The target is a DUF1617 family protein from Bacillaceae.

Target sequence: MIVKIENKYLEQAIDLLFHLSLKGKKSRHRTKLIRKMSERLQEVDEQRVELAKEHAKKDEDGEPVKIDGGKRFDIEDQEAFNHDLKELYEEQLVLDGGDNQGMLKTIRDVLLNCDKEFSGQEAAVYDYLCDQFEGGEA

Starting minibinder: SKEAKKMLKMLEKMLKNARKEYKKSVKDGNFAYESGFGKIIKLMIAMAKVMEIIEEEEAEDDDDDQ

All structures and binding effects here are computed estimates, and none has been tested experimentally.

## Design 1: both helices

Were the binder to take on R19I, E52Q and E55F, the predicted result would be a large loss of binding. In the starting design, our first reference, Arg19 forms salt bridges with target Glu11 and Asp15, Glu52 pairs with target Arg35, and Glu55 hydrogen-bonds to target Ser27 and Thr31. The variant has no reliable pose, plausibly because three complementary charges disappear together.

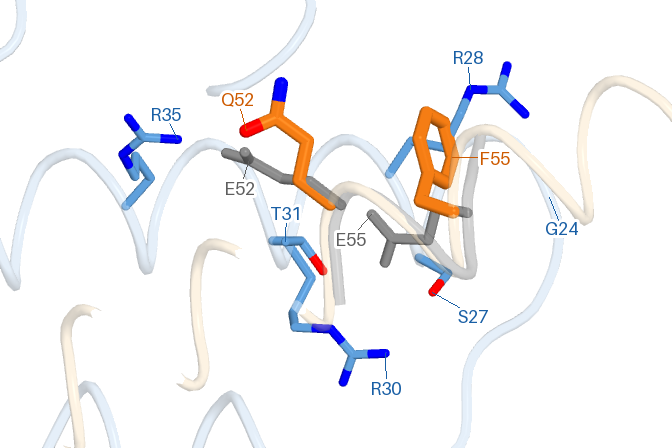
E55F and E52Q overlaid on the earlier pose near target Ser27, Thr31 and Arg35, with old side chains gray, new ones orange and target residues blue. Dashes in these pictures mark polar contacts in a single prediction; the text goes by what most predictions agree on, which may be fewer bonds.

## Design 2: three charged positions

In silico, E12K, R19T and E55Q should lower affinity. They replace the side chains that bond to target His19, Glu11/Asp15 and Ser27/Thr31, respectively. The modeled placement is too uncertain to show what survives.

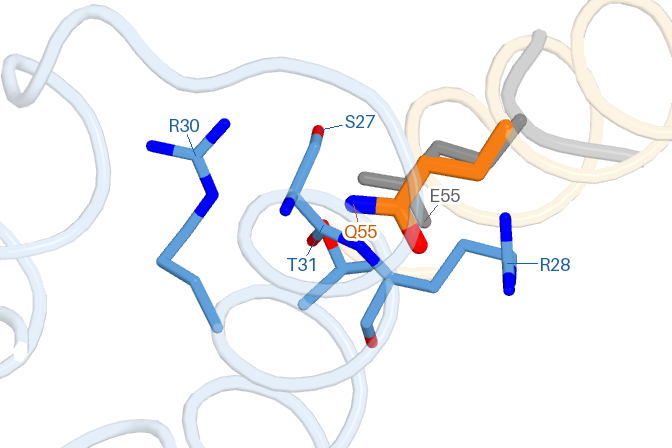
E55Q overlaid on the earlier pose near target Ser27, Arg28 and Thr31.

## Design 3: loop and second helix

N30Q, A48G and E55I are predicted to bind far worse than the reference, again without a dependable pose. Binder Asn30 normally hydrogen-bonds to target Arg72 and Phe73, while Ala48 rests against target Arg35. Glycine may weaken the helix, and isoleucine cannot make Glu55's side-chain hydrogen bonds.

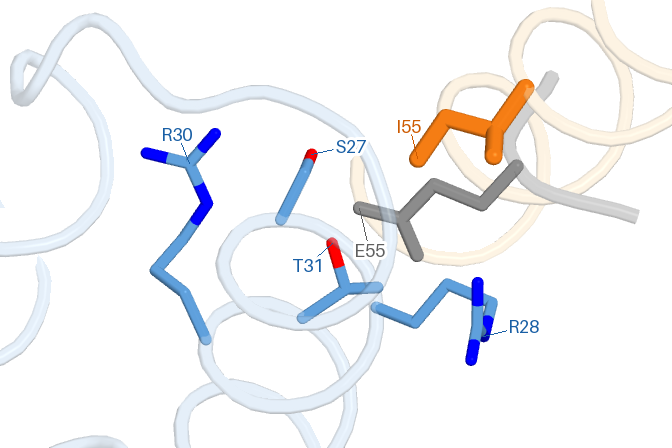
E55I beside target Ser27, Arg28, Arg30 and Thr31.

## Design 4: position 30

With N30E, the binder is expected to bind more avidly. Glu30 trades asparagine's hydrogen bonds and packing for a salt bridge with target Arg72, and binder Phe31 gains contact with target Tyr89. An acid seems to suit this basic target loop. This becomes the reference.

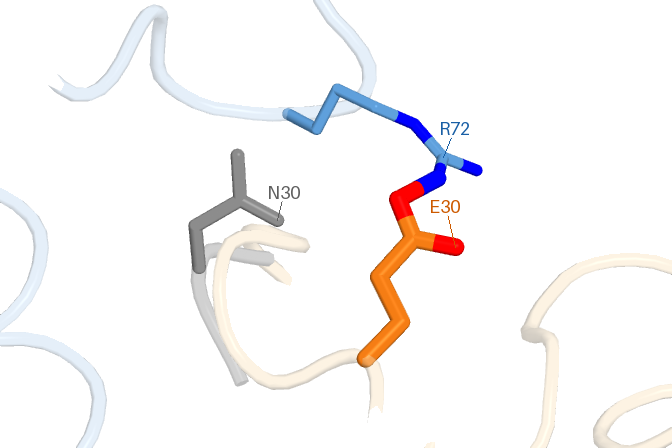
N30E beside target Arg72, with the old binder overlaid on the new pose.

## Design 5: along the second helix

Following F37Y, M44F, M47E and A59S, predicted binding drops. Tyr37 adds a hydrogen bond to target Glu11, and Ser59 remains peripheral. Around target Phe18, however, binder residues 44 and 51 lose contact and Glu47 puts a charge against the ring. Poorer cover of this hydrophobic patch may be the cost.

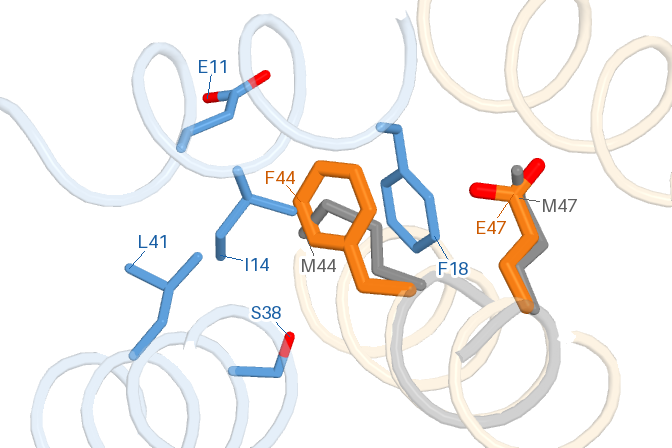
M44F and M47E near target Ile14, Phe18 and Leu41.

## Design 6: aromatic exchanges

Introducing F31D, Y33D, G38Y and E52F would, by prediction, weaken binding sharply. No trustworthy pose emerges. The swaps remove Phe31's ring from target Phe81, Leu85 and Tyr89, Tyr33's ring from target Arg72, and Glu52's charge from target Arg35, while adding bulk near target Asp45. Their effects cannot be separated.

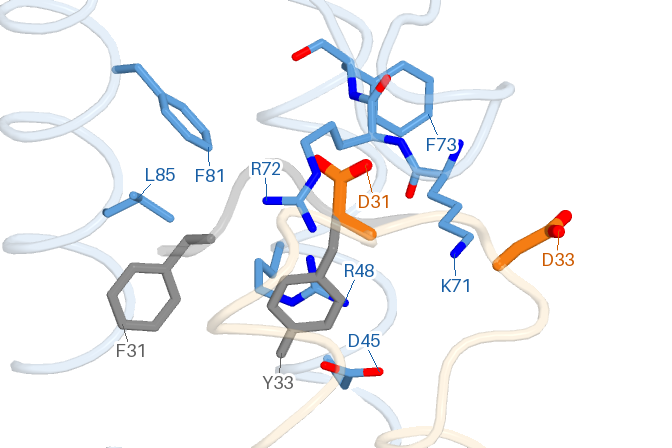
F31D and Y33D overlaid on the earlier pose near target Arg48, Arg72 and Phe81.

## Design 7: conservative swaps

Computationally, R19K, I41M, K49R and M51L should lower affinity greatly. Lys19 keeps both salt bridges, and Leu51 keeps methionine's contacts. But Met41 exchanges target Leu41 and Asp45 for Ser38, and binder residues 48 and 49 come off target Arg35. Looser central packing is a possible explanation.

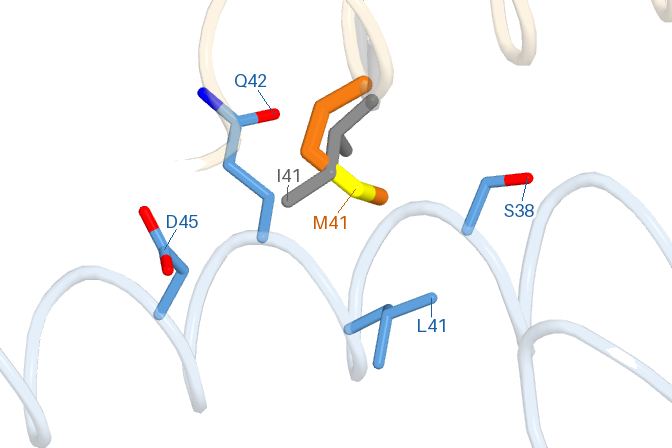
I41M near target Ser38, Leu41, Gln42 and Asp45.

## Design 8: position 45

Against the reference, I45F comes out worse in predicted binding. The ring keeps isoleucine's contact with target Ser38 and adds Glu39, so the contacts don't explain the loss.

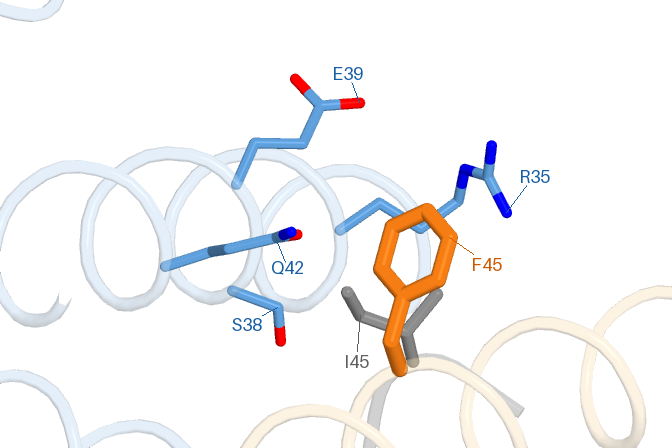
I45F near target Ser38 and Glu39.

## Design 9: smaller side chains

With F31Q, E34D and F37V, the binder is expected to hold less tightly. Gln31 leaves phenylalanine's hydrophobic site and hydrogen-bonds to target Arg72 and Gln78. Asp34 loses glutamate's salt bridge to target Lys66 and backbone bond to Lys71, while Val37 loses target Glu11 and Leu41. Both may simply be too short.

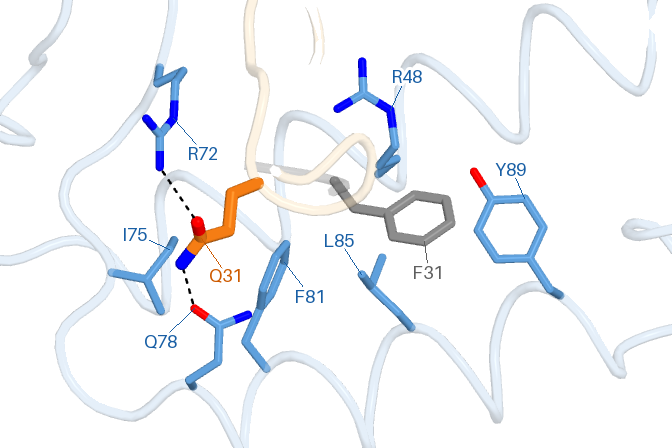
F31Q near target Arg72, Gln78 and Phe81.

## Design 10: the middle of the second helix

After M44Y, I45F and A48V, modeled binding improves. Tyr44 keeps target Ile14 and Phe18 and trades Glu11 for Leu41, while Val48 adds target Ile34 to alanine's contact with Arg35. Phe45 makes the same contacts as when it hurt alone, so better hydrophobic filling by its neighbors probably explains the gain. All three enter the reference.

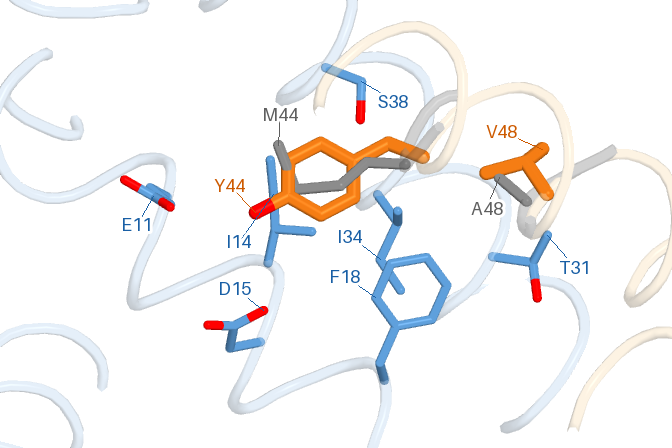
M44Y and A48V near target Ile14, Phe18 and Ile34.

## Design 11: position 33

Were the binder to adopt Y33D, predicted binding would stay about the same. Asp33 keeps the backbone hydrogen bond to target Arg48 and adds a salt bridge there, perhaps offsetting tyrosine's lost packing on target Lys71 and Arg72. The reference stands.

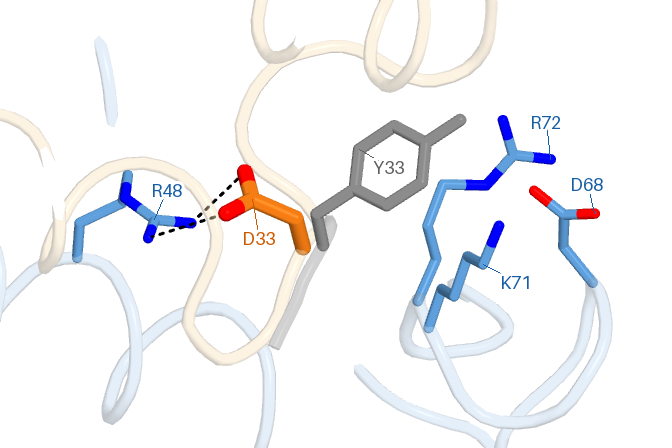
Y33D near target Arg48, Lys71 and Arg72.

## Design 12: loop and position 45

In the model, E30I, F31Y and F45W should cut affinity steeply. Ile30 cannot keep the salt bridge to target Arg72, Tyr31 loses phenylalanine's packing, and binder Ala32 and Glu34 lose bonds to target Phe73 and Lys66. Trp45 retains the old contacts, which points toward the loop as the trouble.

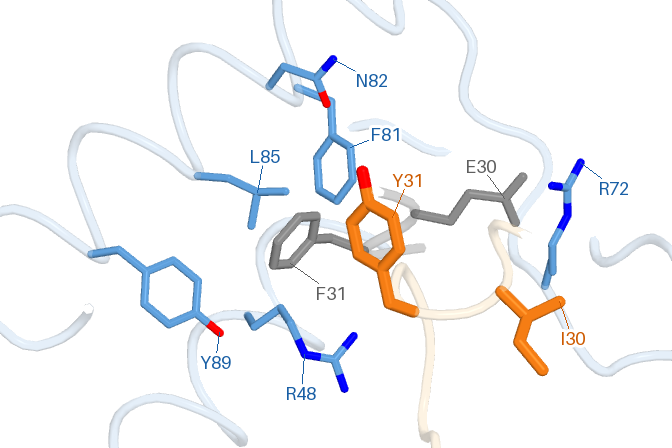
F31Y and E30I near target Arg48, Arg72 and Phe81.

## Design 13: position 55

E55Q alone is predicted to be far worse than the reference. Gln55 still hydrogen-bonds to target Ser27 and Thr31, although the distant binder loop loses backbone bonds to target Arg48 and Phe73. With target Arg28 and Arg30 nearby, the negative charge itself probably matters. That also fits the losses in designs 1 to 3, which all remove it.

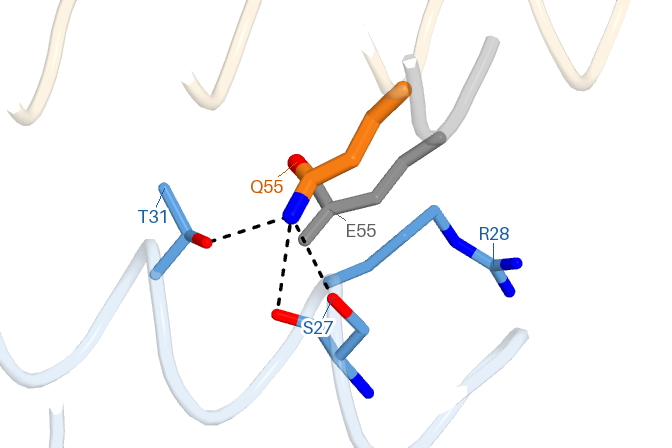
E55Q beside target Ser27, Arg28 and Thr31.

## Design 14: loop and position 55

Carrying A32I, Y33E, E34D and E55F, the binder is expected to bind much less avidly. The pose shifts, and Ile32 makes its backbone bond to target Lys71 instead of Phe73. Glu33 and Asp34 find no stable partners, and Phe55 keeps only target Arg28. Both ends of the interface appear disturbed.

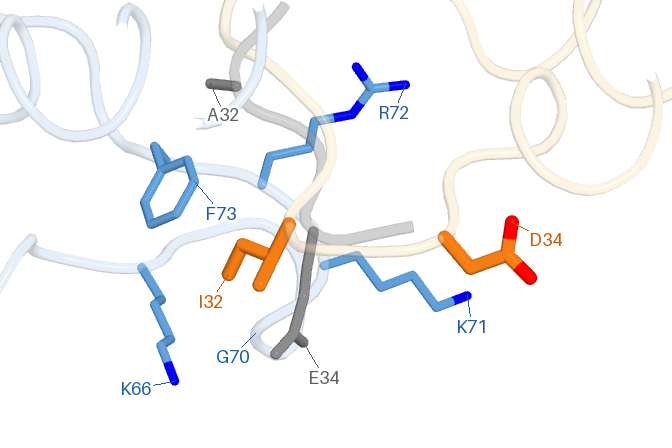
A32I and E34D near target Lys66, Lys71 and Phe73, with the old binder overlaid on the new pose.

## Design 15: charge and polarity

Following E34K, Y44E and V48S, computed binding falls heavily, and no placement is convincing. Lys34 would likely repel glutamate's former partner, target Lys66. Glu44 and Ser48 would put polar groups against the hydrophobic surface of target Ile14, Phe18 and Ile34.

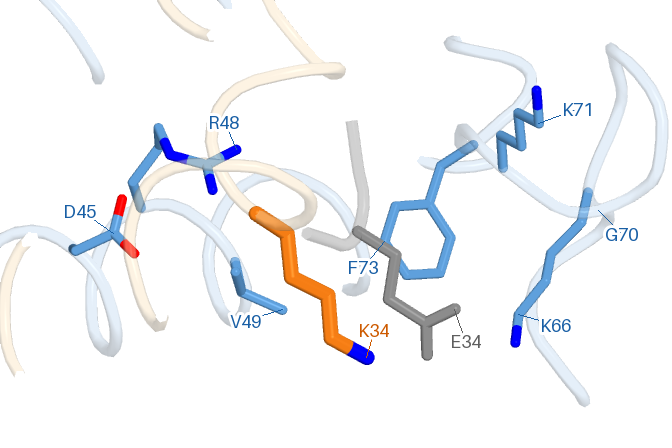
E34K overlaid on the earlier pose near target Lys66, Lys71 and Phe73.

## Design 16: positions 19, 31 and 62

Were the binder given R19K, F31G and D62E, the predicted result would be stronger binding. Lys19 preserves arginine's salt bridges, residue 62 stays off the interface, and Tyr44 gains a hydrogen bond to target Asp15. Gly31 gives up all the ring's packing but keeps the backbone bond to target Arg48, so the ring is dispensable here. Glycine might let the loop settle more easily, though no swap is isolated. This is the new reference.

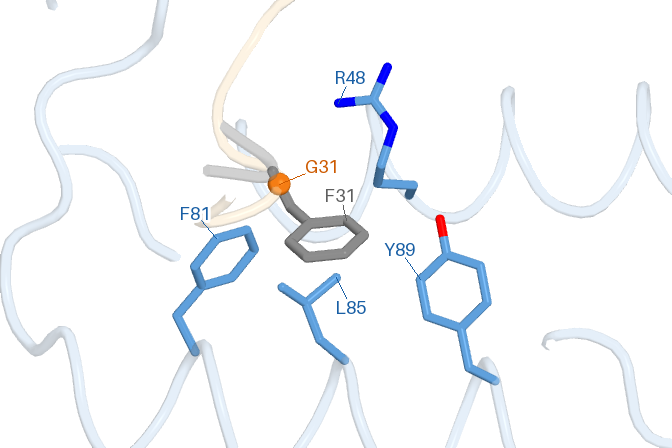
F31G near target Arg48, Phe81, Leu85 and Tyr89.

## Design 17: in and around the loop

In silico, D28N, Y33D, S35D and F37M should raise affinity. Asn28 only grazes target Arg72, and Asp35 has no lasting partner. Asp33 sheds tyrosine's packing, and Met37 keeps only target Asp45 of phenylalanine's contacts. Meanwhile, Glu30 gains a backbone bond to target Arg72, Gly31 switches its bond from target Arg48 to Gln78, and Ala32 packs against target Phe73. A better-seated loop may explain the gain, and all four swaps join the reference.

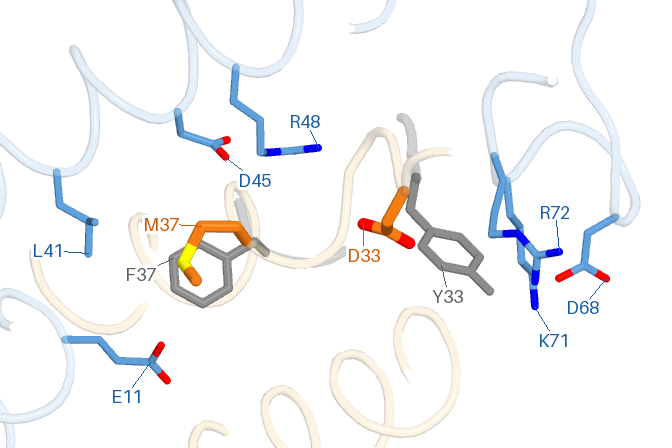
Y33D and F37M near target Asp45, Arg48 and Arg72.

## Design 18: positions 25, 30 and 32

S25D, E30S and A32E are predicted to be roughly equivalent to the reference, which stays. Asp25 remains marginal, and Ser30 keeps the backbone bond to target Arg72, suggesting that glutamate is no longer essential there. Glu32 adds a salt bridge to target Arg48, perhaps balanced by Gly31 losing its bond to target Gln78.

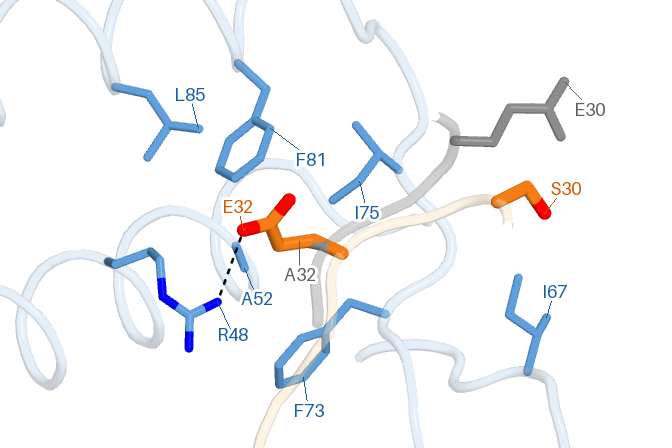
A32E and E30S near target Arg48, Phe73 and Ile75.

## Design 19: position 37

With M37L, the binder is expected to bind less well. Leucine packs against target Leu41 instead of Asp45, while binder Tyr44 loses Leu41 and moves its hydrogen bond from target Asp15 to Glu11. The branched side chain may be nudging the tyrosine aside.

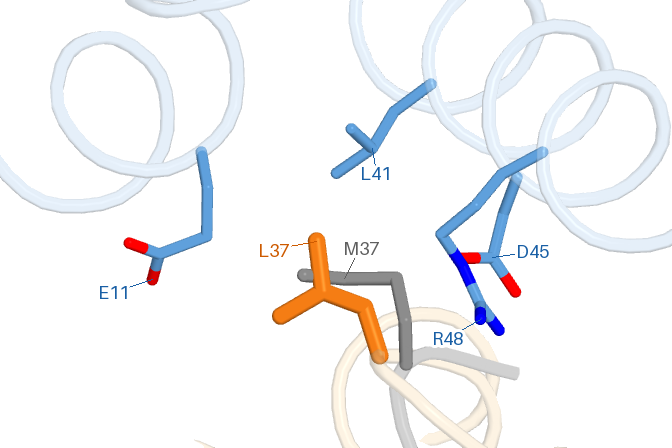
M37L near target Glu11, Leu41 and Asp45.

## What the target wants

Design 17 is the best overall, with a confidently modeled interface and far better predicted binding than the start. It carries R19K, D28N, N30E, F31G, Y33D, S35D, F37M, M44Y, I45F, A48V and D62E.

Final sequence: SKEAKKMLKMLEKMLKNAKKEYKKSVKNGEGADEDGMGKIIKLYFAMVKVMEIIEEEEAEDEDDDQ

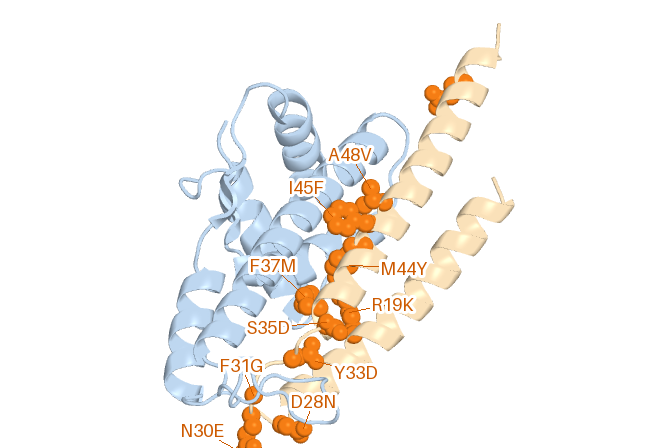
The final complex, with the target pale blue, the binder pale orange and the changed side chains as orange spheres.

The predictions favor complementary charges: binder Lys19 or Arg19 facing target Glu11 and Asp15, Glu34 reaching target Lys66, and Glu52 paired with target Arg35. The clearest evidence is for Glu55, beside target Ser27, Arg28 and Thr31.

Between these, they favor a hydrophobic face on the second helix, with binder Ile41, Tyr44, Met47 and Val48 covering target Leu41, Ile14, Phe18 and Ile34. Binder Met37 is preferred to leucine, while Phe45 has support only in combination.

Binder loop residues 30 to 34 seem to depend largely on backbone hydrogen bonds, to target Arg48, Lys71, Arg72, Phe73 and Gln78. Glycine is accepted at 31, and acids at 30, 32 and 33.

The predictions argue against neutralizing Glu55 and, less directly, against shortening or reversing the charge of Glu34, removing the positive charge at 19, or putting acids at 44 and 47 against the target's hydrophobic patch.